Client: The target is the extradiol ring-cleavage dioxygenase class III enzyme subunit B domain-containing protein.

Target sequence: MSNATMPCLFVGHGSPMNLVLENRFTEALETLCKELPTPKAILVISAHWYTNQTAVSISSGIAYETLYDFYGFPPSLYEINYQSPSNNTLSKRIATLLDVPLVERGLDHGAWMPLHFLFPKASIPVIQLSLNKNLPLPLHVKIGEQLQVLRDEGIMIIGSGNITHNLGMVDFYNMNAPAVAWAHNVDDFVQRAFTCNDVESLVRIEERCPDFKTAHPSIDHYLPLLYIAGARREEDTVKILTPFFQNASLSMRGFMLS

Starting minibinder: SKEEMVLQMLAHIIYEMLQEGNVGDKYAGQAGGQVRRFVKDYPEKAQELYDFIEDLYNRLSDDEKEKKRFAEKLLKVVEEVQ

Here is the predicted structure of the unmutated complex.
Amino acid sequence: MSNATMPCLFVGHGSPMNLVLENRFTEALETLCKELPTPKAILVISAHWYTNQTAVSISSGIAYETLYDFYGFPPSLYEINYQSPSNNTLSKRIATLLDVPLVERGLDHGAWMPLHFLFPKASIPVIQLSLNKNLPLPLHVKIGEQLQVLRDEGIMIIGSGNITHNLGMVDFYNMNAPAVAWAHNVDDFVQRAFTCNDVESLVRIEERCPDFKTAHPSIDHYLPLLYIAGARREEDTVKILTPFFQNASLSMRGFMLS
Amino acid sequence: SKEEMVLQMLAHIIYEMLQEGNVGDKYAGQAGGQVRRFVKDYPEKAQELYDFIEDLYNRLSDDEKEKKRFAEKLLKVVEEVQ
Repeated sequence: MSNATMPCLFVGHGSPMNLVLENRFTEALETLCKELPTPKAILVISAHWYTNQTAVSISSGIAYETLYDFYGFPPSLYEINYQSPSNNTLSKRIATLLDVPLVERGLDHGAWMPLHFLFPKASIPVIQLSLNKNLPLPLHVKIGEQLQVLRDEGIMIIGSGNITHNLGMVDFYNMNAPAVAWAHNVDDFVQRAFTCNDVESLVRIEERCPDFKTAHPSIDHYLPLLYIAGARREEDTVKILTPFFQNASLSMRGFMLS
Repeated sequence: SKEEMVLQMLAHIIYEMLQEGNVGDKYAGQAGGQVRRFVKDYPEKAQELYDFIEDLYNRLSDDEKEKKRFAEKLLKVVEEVQ
């Protein structure tokens, strides 16, 4: 064992509006930045890379392209350039570990937006792993288990999504609106299951949490959590991150395992 | 400004619902209600919202019929409230 075990995180990244706001969420991430160890590389599982086949990102350049996978925001958001250096040797190692293809792709905002606050220098290689839309929930956890060894190799694993994510039901007038009951119910269910390492409840959430389908019309923002649940070790301590809501219905809750 | 930030958040919601494929009648009703509320509260921004939704519509391919119907319903809501 030549390296200390790296923490892994689930981050509720929320709306791109957080890039232009100073609020309790952005302040909490800036504080966490000061507490995090410096990894050799970061592996991100983002809700915004949702594919028919699991893939690992690779870059032909010295850095990954910044993807602006949002629309209609002010020009200042498109001027943010998160120039993460490439590490194609590590991309190939991860692809071999999982027996999956490499795909040329830049960083989507699910990856670079929280990293903008957590690692603002952009000096650490960042690699993405896609969510496979064809996998049942237990297999996402199994992939997380396969990734666990990377924590001994100086790699920080970050799942980026939101515990509740129903955009049709957000209060777009008030970021600080009180949360709706179904959002609280799902957030409470997930917090209890994750904190207690109740993986069965996390993978059977559609059966066990009646409000889950309301919270996730599409499941992509939930799935990254399952990779972090899989990468968890028995000795990990759970720290709750950003335990609040935005826009009445977006749970910003995260977890740190260290 | 506050009006611009609210418009940008609504635009984000509409765009993401399209990308996620959450465009069936239930979701069209939810988004339509939010569009209606916005246009009533900020009528001077109604054309800007219309132009945004129309641009999204024009970016959709011909075989994305359910997404096109979703955008058409929202455009119609803007027209009705104006």

Consultant: Every structure and binding outcome here is a computed prediction, not an assay measurement.

Client: The first step is H12L/Y42L, in the binder's first helix and a loop. What happens?

Consultant: Predicted binding is far weaker. Originally, binder His12 rests against target Pro16 and Phe73, and binder Tyr42 against target Tyr173. The variant cannot be placed reliably on the target, so its contacts are unknown, and neither substitution can be blamed alone. The starting design remains the baseline.

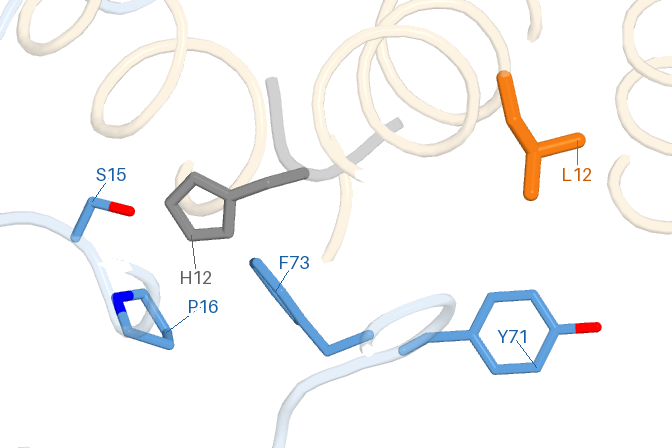
H12L overlaid on the earlier design's pose, with the old side chain gray, the new one orange, and target Ser15, Pro16, Tyr71 and Phe73 blue. In every panel, a dashed line is a polar contact in that particular model; only those that persist from model to model count as bonds in the text.

Client: What about H12N alone?

Consultant: The modelled interface improves, and this becomes the baseline. Binder Asn12 keeps the contact with target Phe73 and trades Pro16 for Tyr71, hydrogen bonding to its backbone. Binder Gln8 and Ala11 also gain contacts along that target loop, though some packing elsewhere is lost. A compact amide probably suits the loop's exposed backbone better than a histidine ring.

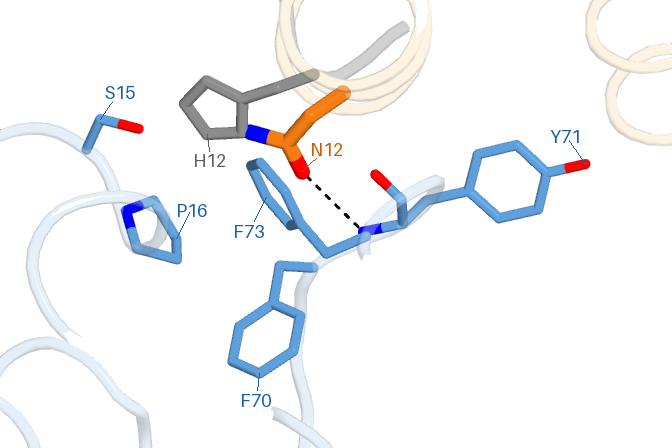
H12N with target Ser15, Pro16, Phe70, Tyr71 and Phe73.

Client: How does Y15T fare, a turn further along the helix?

Consultant: Predicted binding is sharply reduced. Binder Tyr15 lies against target Phe70 and Tyr71, whereas threonine only grazes Tyr71. The hydrogen bond from binder Asn12 also disappears. A short side chain apparently cannot replace the broad ring against these aromatic residues.

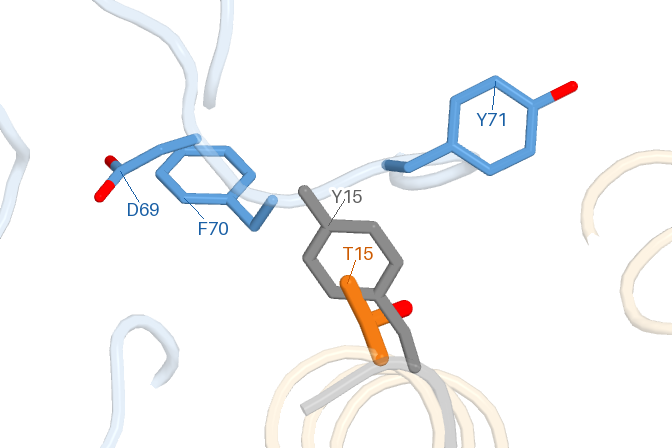
Y15T with target Asp69, Phe70 and Tyr71.

Client: And A11R, in the same helix?

Consultant: It is predicted to destabilize the complex greatly. Binder Ala11 sits against target Tyr71, while arginine meets Gly72 instead. Binder Arg59 gains a hydrogen bond to target Tyr71, but binder Asn12 loses its own. The longer side chain may disturb the close fit between helix and loop.

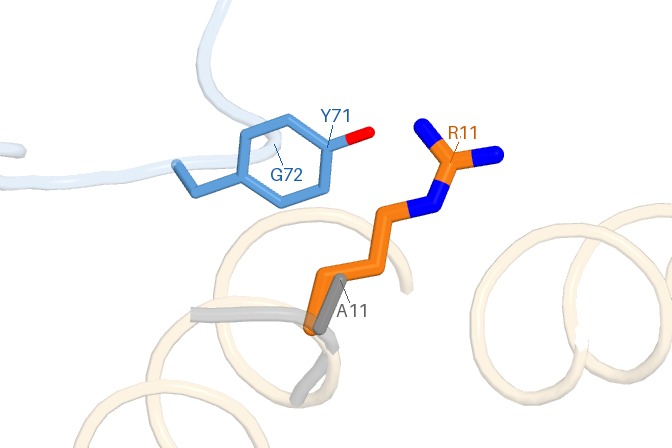
A11R beside target Tyr71 and Gly72.

Client: What does M9F do, also in the first helix?

Consultant: Predicted binding is stronger, so it joins H12N in the baseline. Binder Met9 touches target Phe172; phenylalanine keeps that contact and also reaches target Ser15, Met17, Val170 and Asn247. The rigid ring seems to fill this largely nonpolar space more fully than a flexible methionine.

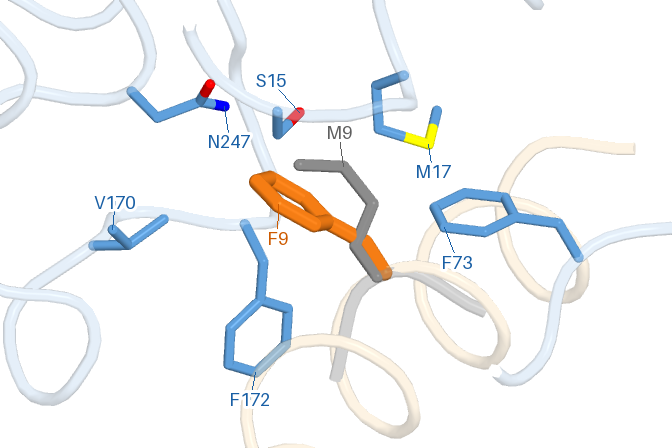
M9F among target Ser15, Met17, Phe73, Val170, Phe172 and Asn247.

Client: E16D shortens an acidic side chain on that helix. What is the result?

Consultant: The modelled interface deteriorates. Binder Glu16 and its aspartate replacement both touch target Leu167, and no other contact changes, so the contacts do not explain the loss.

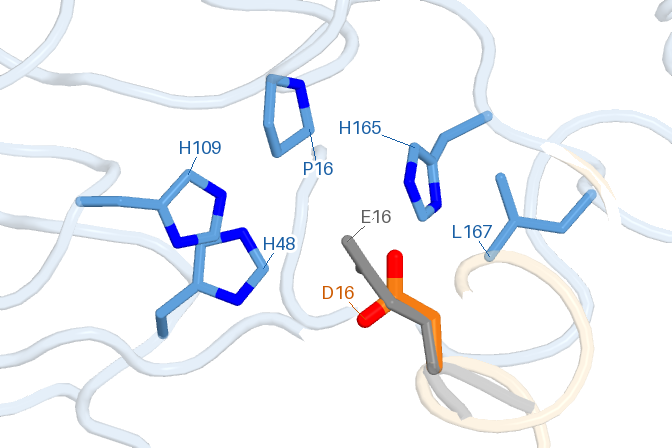
E16D with target Pro16, His48, His109, His165 and Leu167.

Client: And E16Y at the same position?

Consultant: Predicted binding is much weaker. Tyrosine retains target Leu167, adds His48 and Phe70, and hydrogen bonds to the Asp69 backbone. However, binder Asn22 loses its packing against target Pro217, and binder Phe52 loses its backbone hydrogen bond to target Tyr71 and its contact with Gly72. Accommodating the ring may shift the binder, so that local gains cost contacts elsewhere.

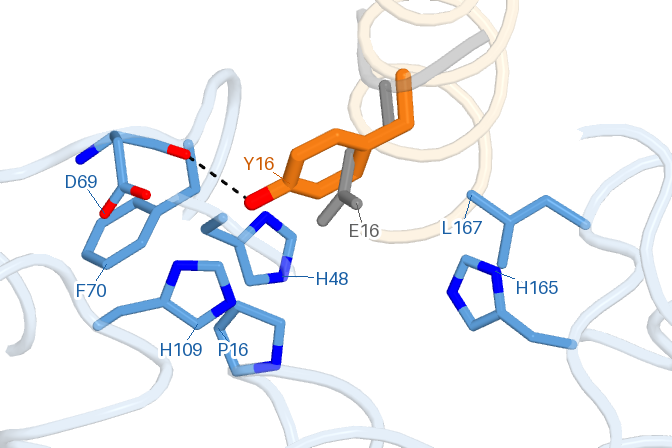
E16Y with target Pro16, His48, Asp69, Phe70, His109, His165 and Leu167.

Client: How does the step A11E turn out?

Consultant: The modelled interface deteriorates severely. Where binder Ala11 nestles against target Tyr71, glutamate only brushes Tyr71 and Gly72. As with arginine, binder Arg59 gains a hydrogen bond to target Tyr71 while binder Asn12 loses one; here the bond from binder Phe52 goes too. Since both charges fare badly, size is the likelier problem.

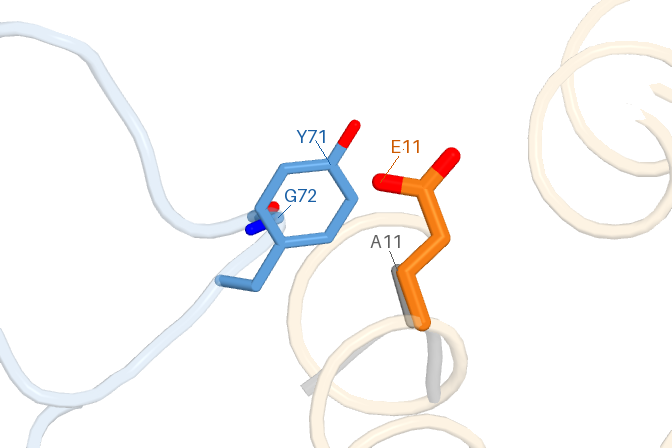
A11E beside target Tyr71 and Gly72.

Client: What about L10D, next door?

Consultant: Predicted binding is greatly reduced. Aspartate still touches target Phe172, as binder Leu10 does, but a carboxylate is probably costly to shield from water against a nonpolar ring. Despite some new contacts elsewhere, binder Met5, Phe9 and Met17 lose touch with target Leu21, Asn247 and Gly168, respectively.

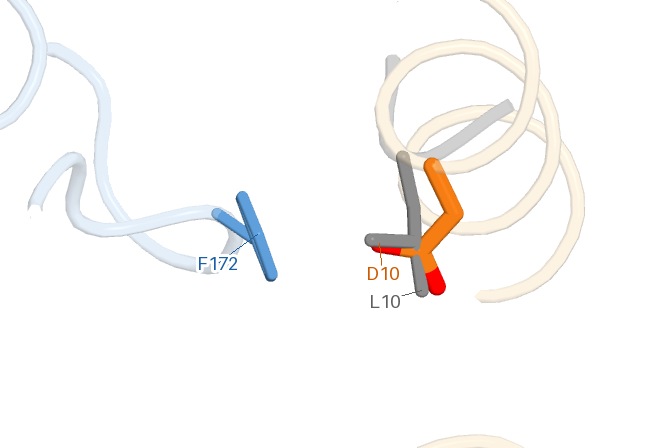
L10D beside target Phe172.

Client: V6F/F52K changes the first and third helices together. What follows?

Consultant: The pair is predicted to stabilize the complex, and both enter the baseline. Binder Phe6 meets target Phe172 and Tyr173 as valine does, perhaps covering the rings more broadly. Binder Lys52 keeps the packing and backbone hydrogen bond with target Tyr71 but gives up Gly72. Elsewhere, binder Glu20 gains a hydrogen bond to target His165 and binder Arg37 a salt bridge with target Asp171, while binder Gln34 loses its bond to target Gly168. This step cannot show which substitution is responsible.

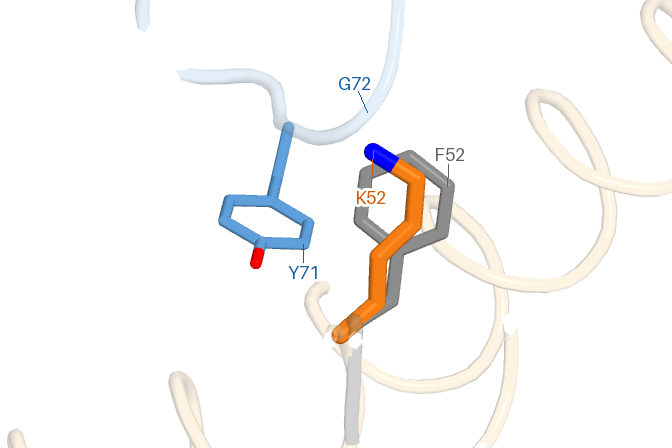
F52K beside target Tyr71 and Gly72.

Client: What happens with I13Y, in the middle of the first helix?

Consultant: Predicted binding is far weaker. Binder Ile13 fits against target Leu167, Val170 and Phe172. Tyrosine keeps Leu167 and reaches Gly168 but leaves the others, and binder Phe9 also loses target Val170. This hydrophobic patch seems to suit a compact branched side chain better than a long ring with a polar tip.

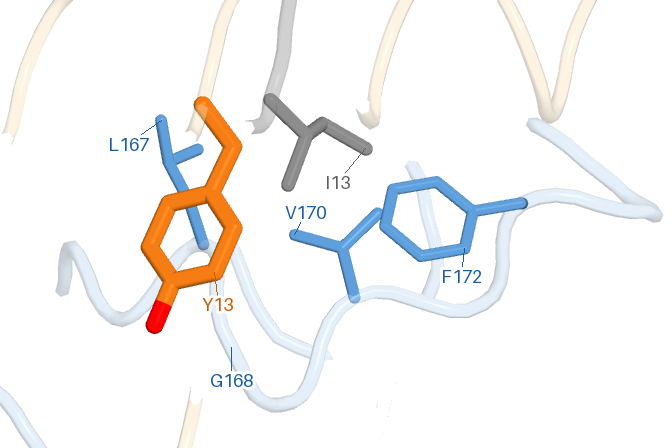
I13Y with target Leu167, Gly168, Val170 and Phe172.

Client: Does adding a hydroxyl with F6Y matter?

Consultant: Predicted binding is essentially unchanged, so the baseline keeps Phe6. Either ring lies against target Phe172 and Tyr173, and the hydroxyl brings no new contact.

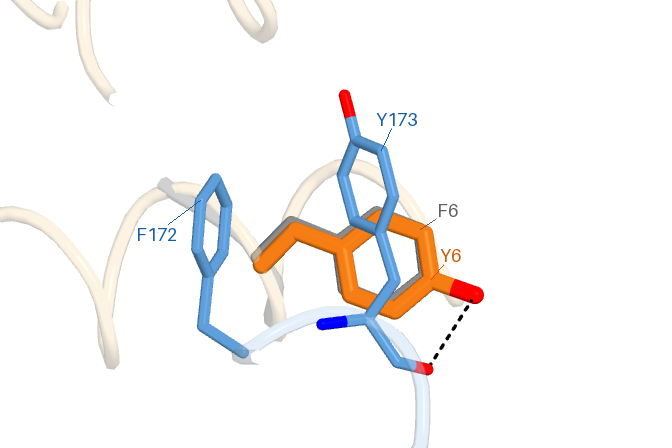
F6Y beside target Phe172 and Tyr173.

Client: And M5L, near the start of that helix?

Consultant: The modelled interface is about as good as before, and the baseline keeps Met5. Leucine preserves the contacts with target Met17 and Leu21 and adds Val20, while binder Gln34 regains its bond to target Gly168. Either hydrophobic side chain appears adequate here.

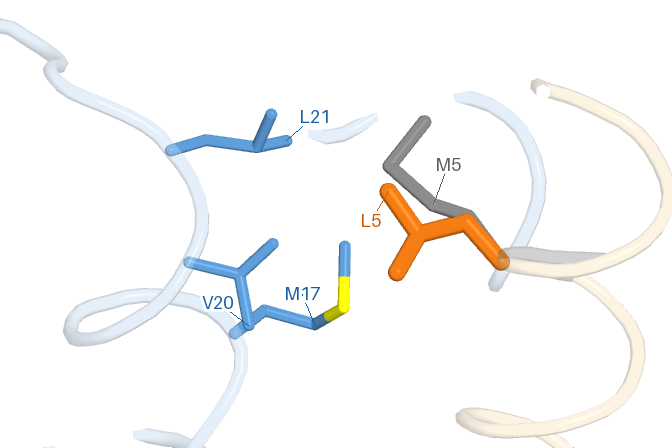
M5L with target Met17, Val20 and Leu21.

Client: What does M17Q do, toward the other end of the binder's first helix?

Consultant: It leaves predicted binding about the same, and the baseline stands. Binder Met17 touches target Leu167 and Gly168, glutamine only Leu167. Binder Gln34 gains hydrogen bonds to the backbones of both, which may offset the lost bond between binder Glu20 and target His165.

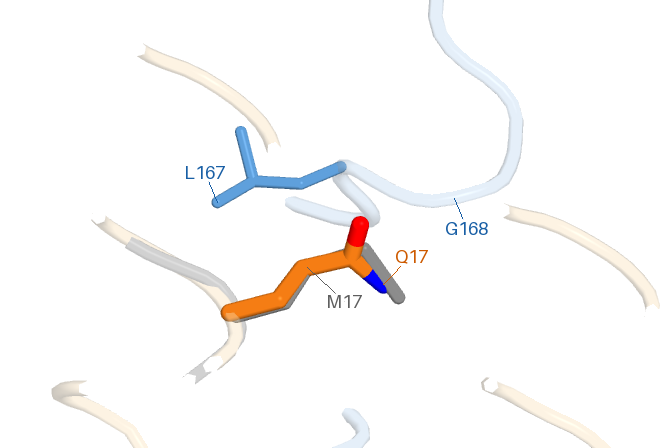
M17Q beside target Leu167 and Gly168.

Client: How about F6V/M17Y?

Consultant: Predicted binding is reduced. Binder Val6 still meets target Phe172 and Tyr173, while binder Tyr17 keeps target Leu167 but not Gly168. Binder Ile13 loses target Leu167, and binder Glu20 and Asn22 lose hydrogen bonds to target His165 and Ser218, respectively. The smaller valine, the bulkier tyrosine or both could be responsible, and neither is kept.

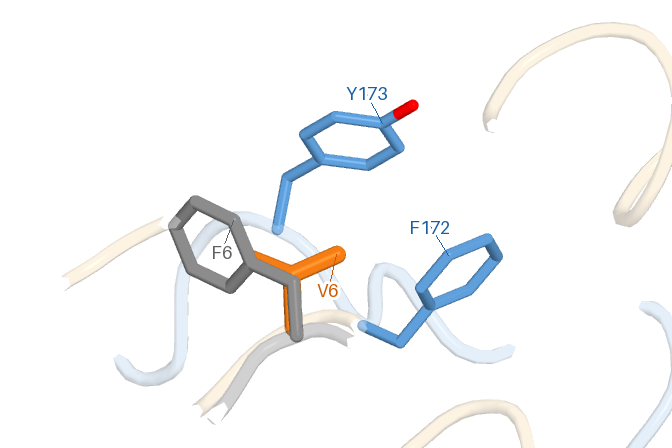
F6V beside target Phe172 and Tyr173.

Client: Which design comes out best overall?

Consultant: The one carrying V6F/M9F/H12N/F52K. Its predicted binding is far stronger than the starting design's, and its interface is modelled with confidence.

Final sequence: SKEEMFLQFLANIIYEMLQEGNVGDKYAGQAGGQVRRFVKDYPEKAQELYDKIEDLYNRLSDDEKEKKRFAEKLLKVVEEVQ

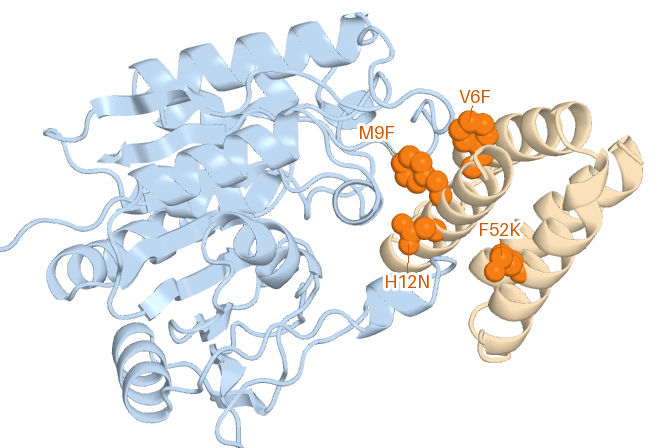
The whole final complex, with the target pale blue, the binder pale orange and the V6F/M9F/H12N/F52K side chains as orange spheres.

Client: So what does this target want from a binder?

Consultant: The predictions favor a first helix that serves two target loops. Toward the loop from Leu167 to Tyr173, they favor hydrophobic binder residues: Phe9, Leu10 and Ile13. Phenylalanine and tyrosine do about equally well at binder position 6, though the ring's benefit is never isolated. Toward the loop around target Tyr71, they favor a small Ala11, a hydrogen-bonding Asn12 and an aromatic Tyr15 on the binder.

The other helices flank this core, with binder Gln34, Arg37 and Asp41 making polar contacts from target Val170 to Tyr173, and binder Lys52, Asp55, Leu56 and Arg59 surrounding target Tyr71. Their individual contributions are untested.

Binder position 5 tolerates leucine and position 17 glutamine, while Glu16 is preferred over aspartate or tyrosine. The predictions argue against aspartate at 10, long charged side chains at 11, tyrosine at 13 and shrinking the ring at 15 to threonine.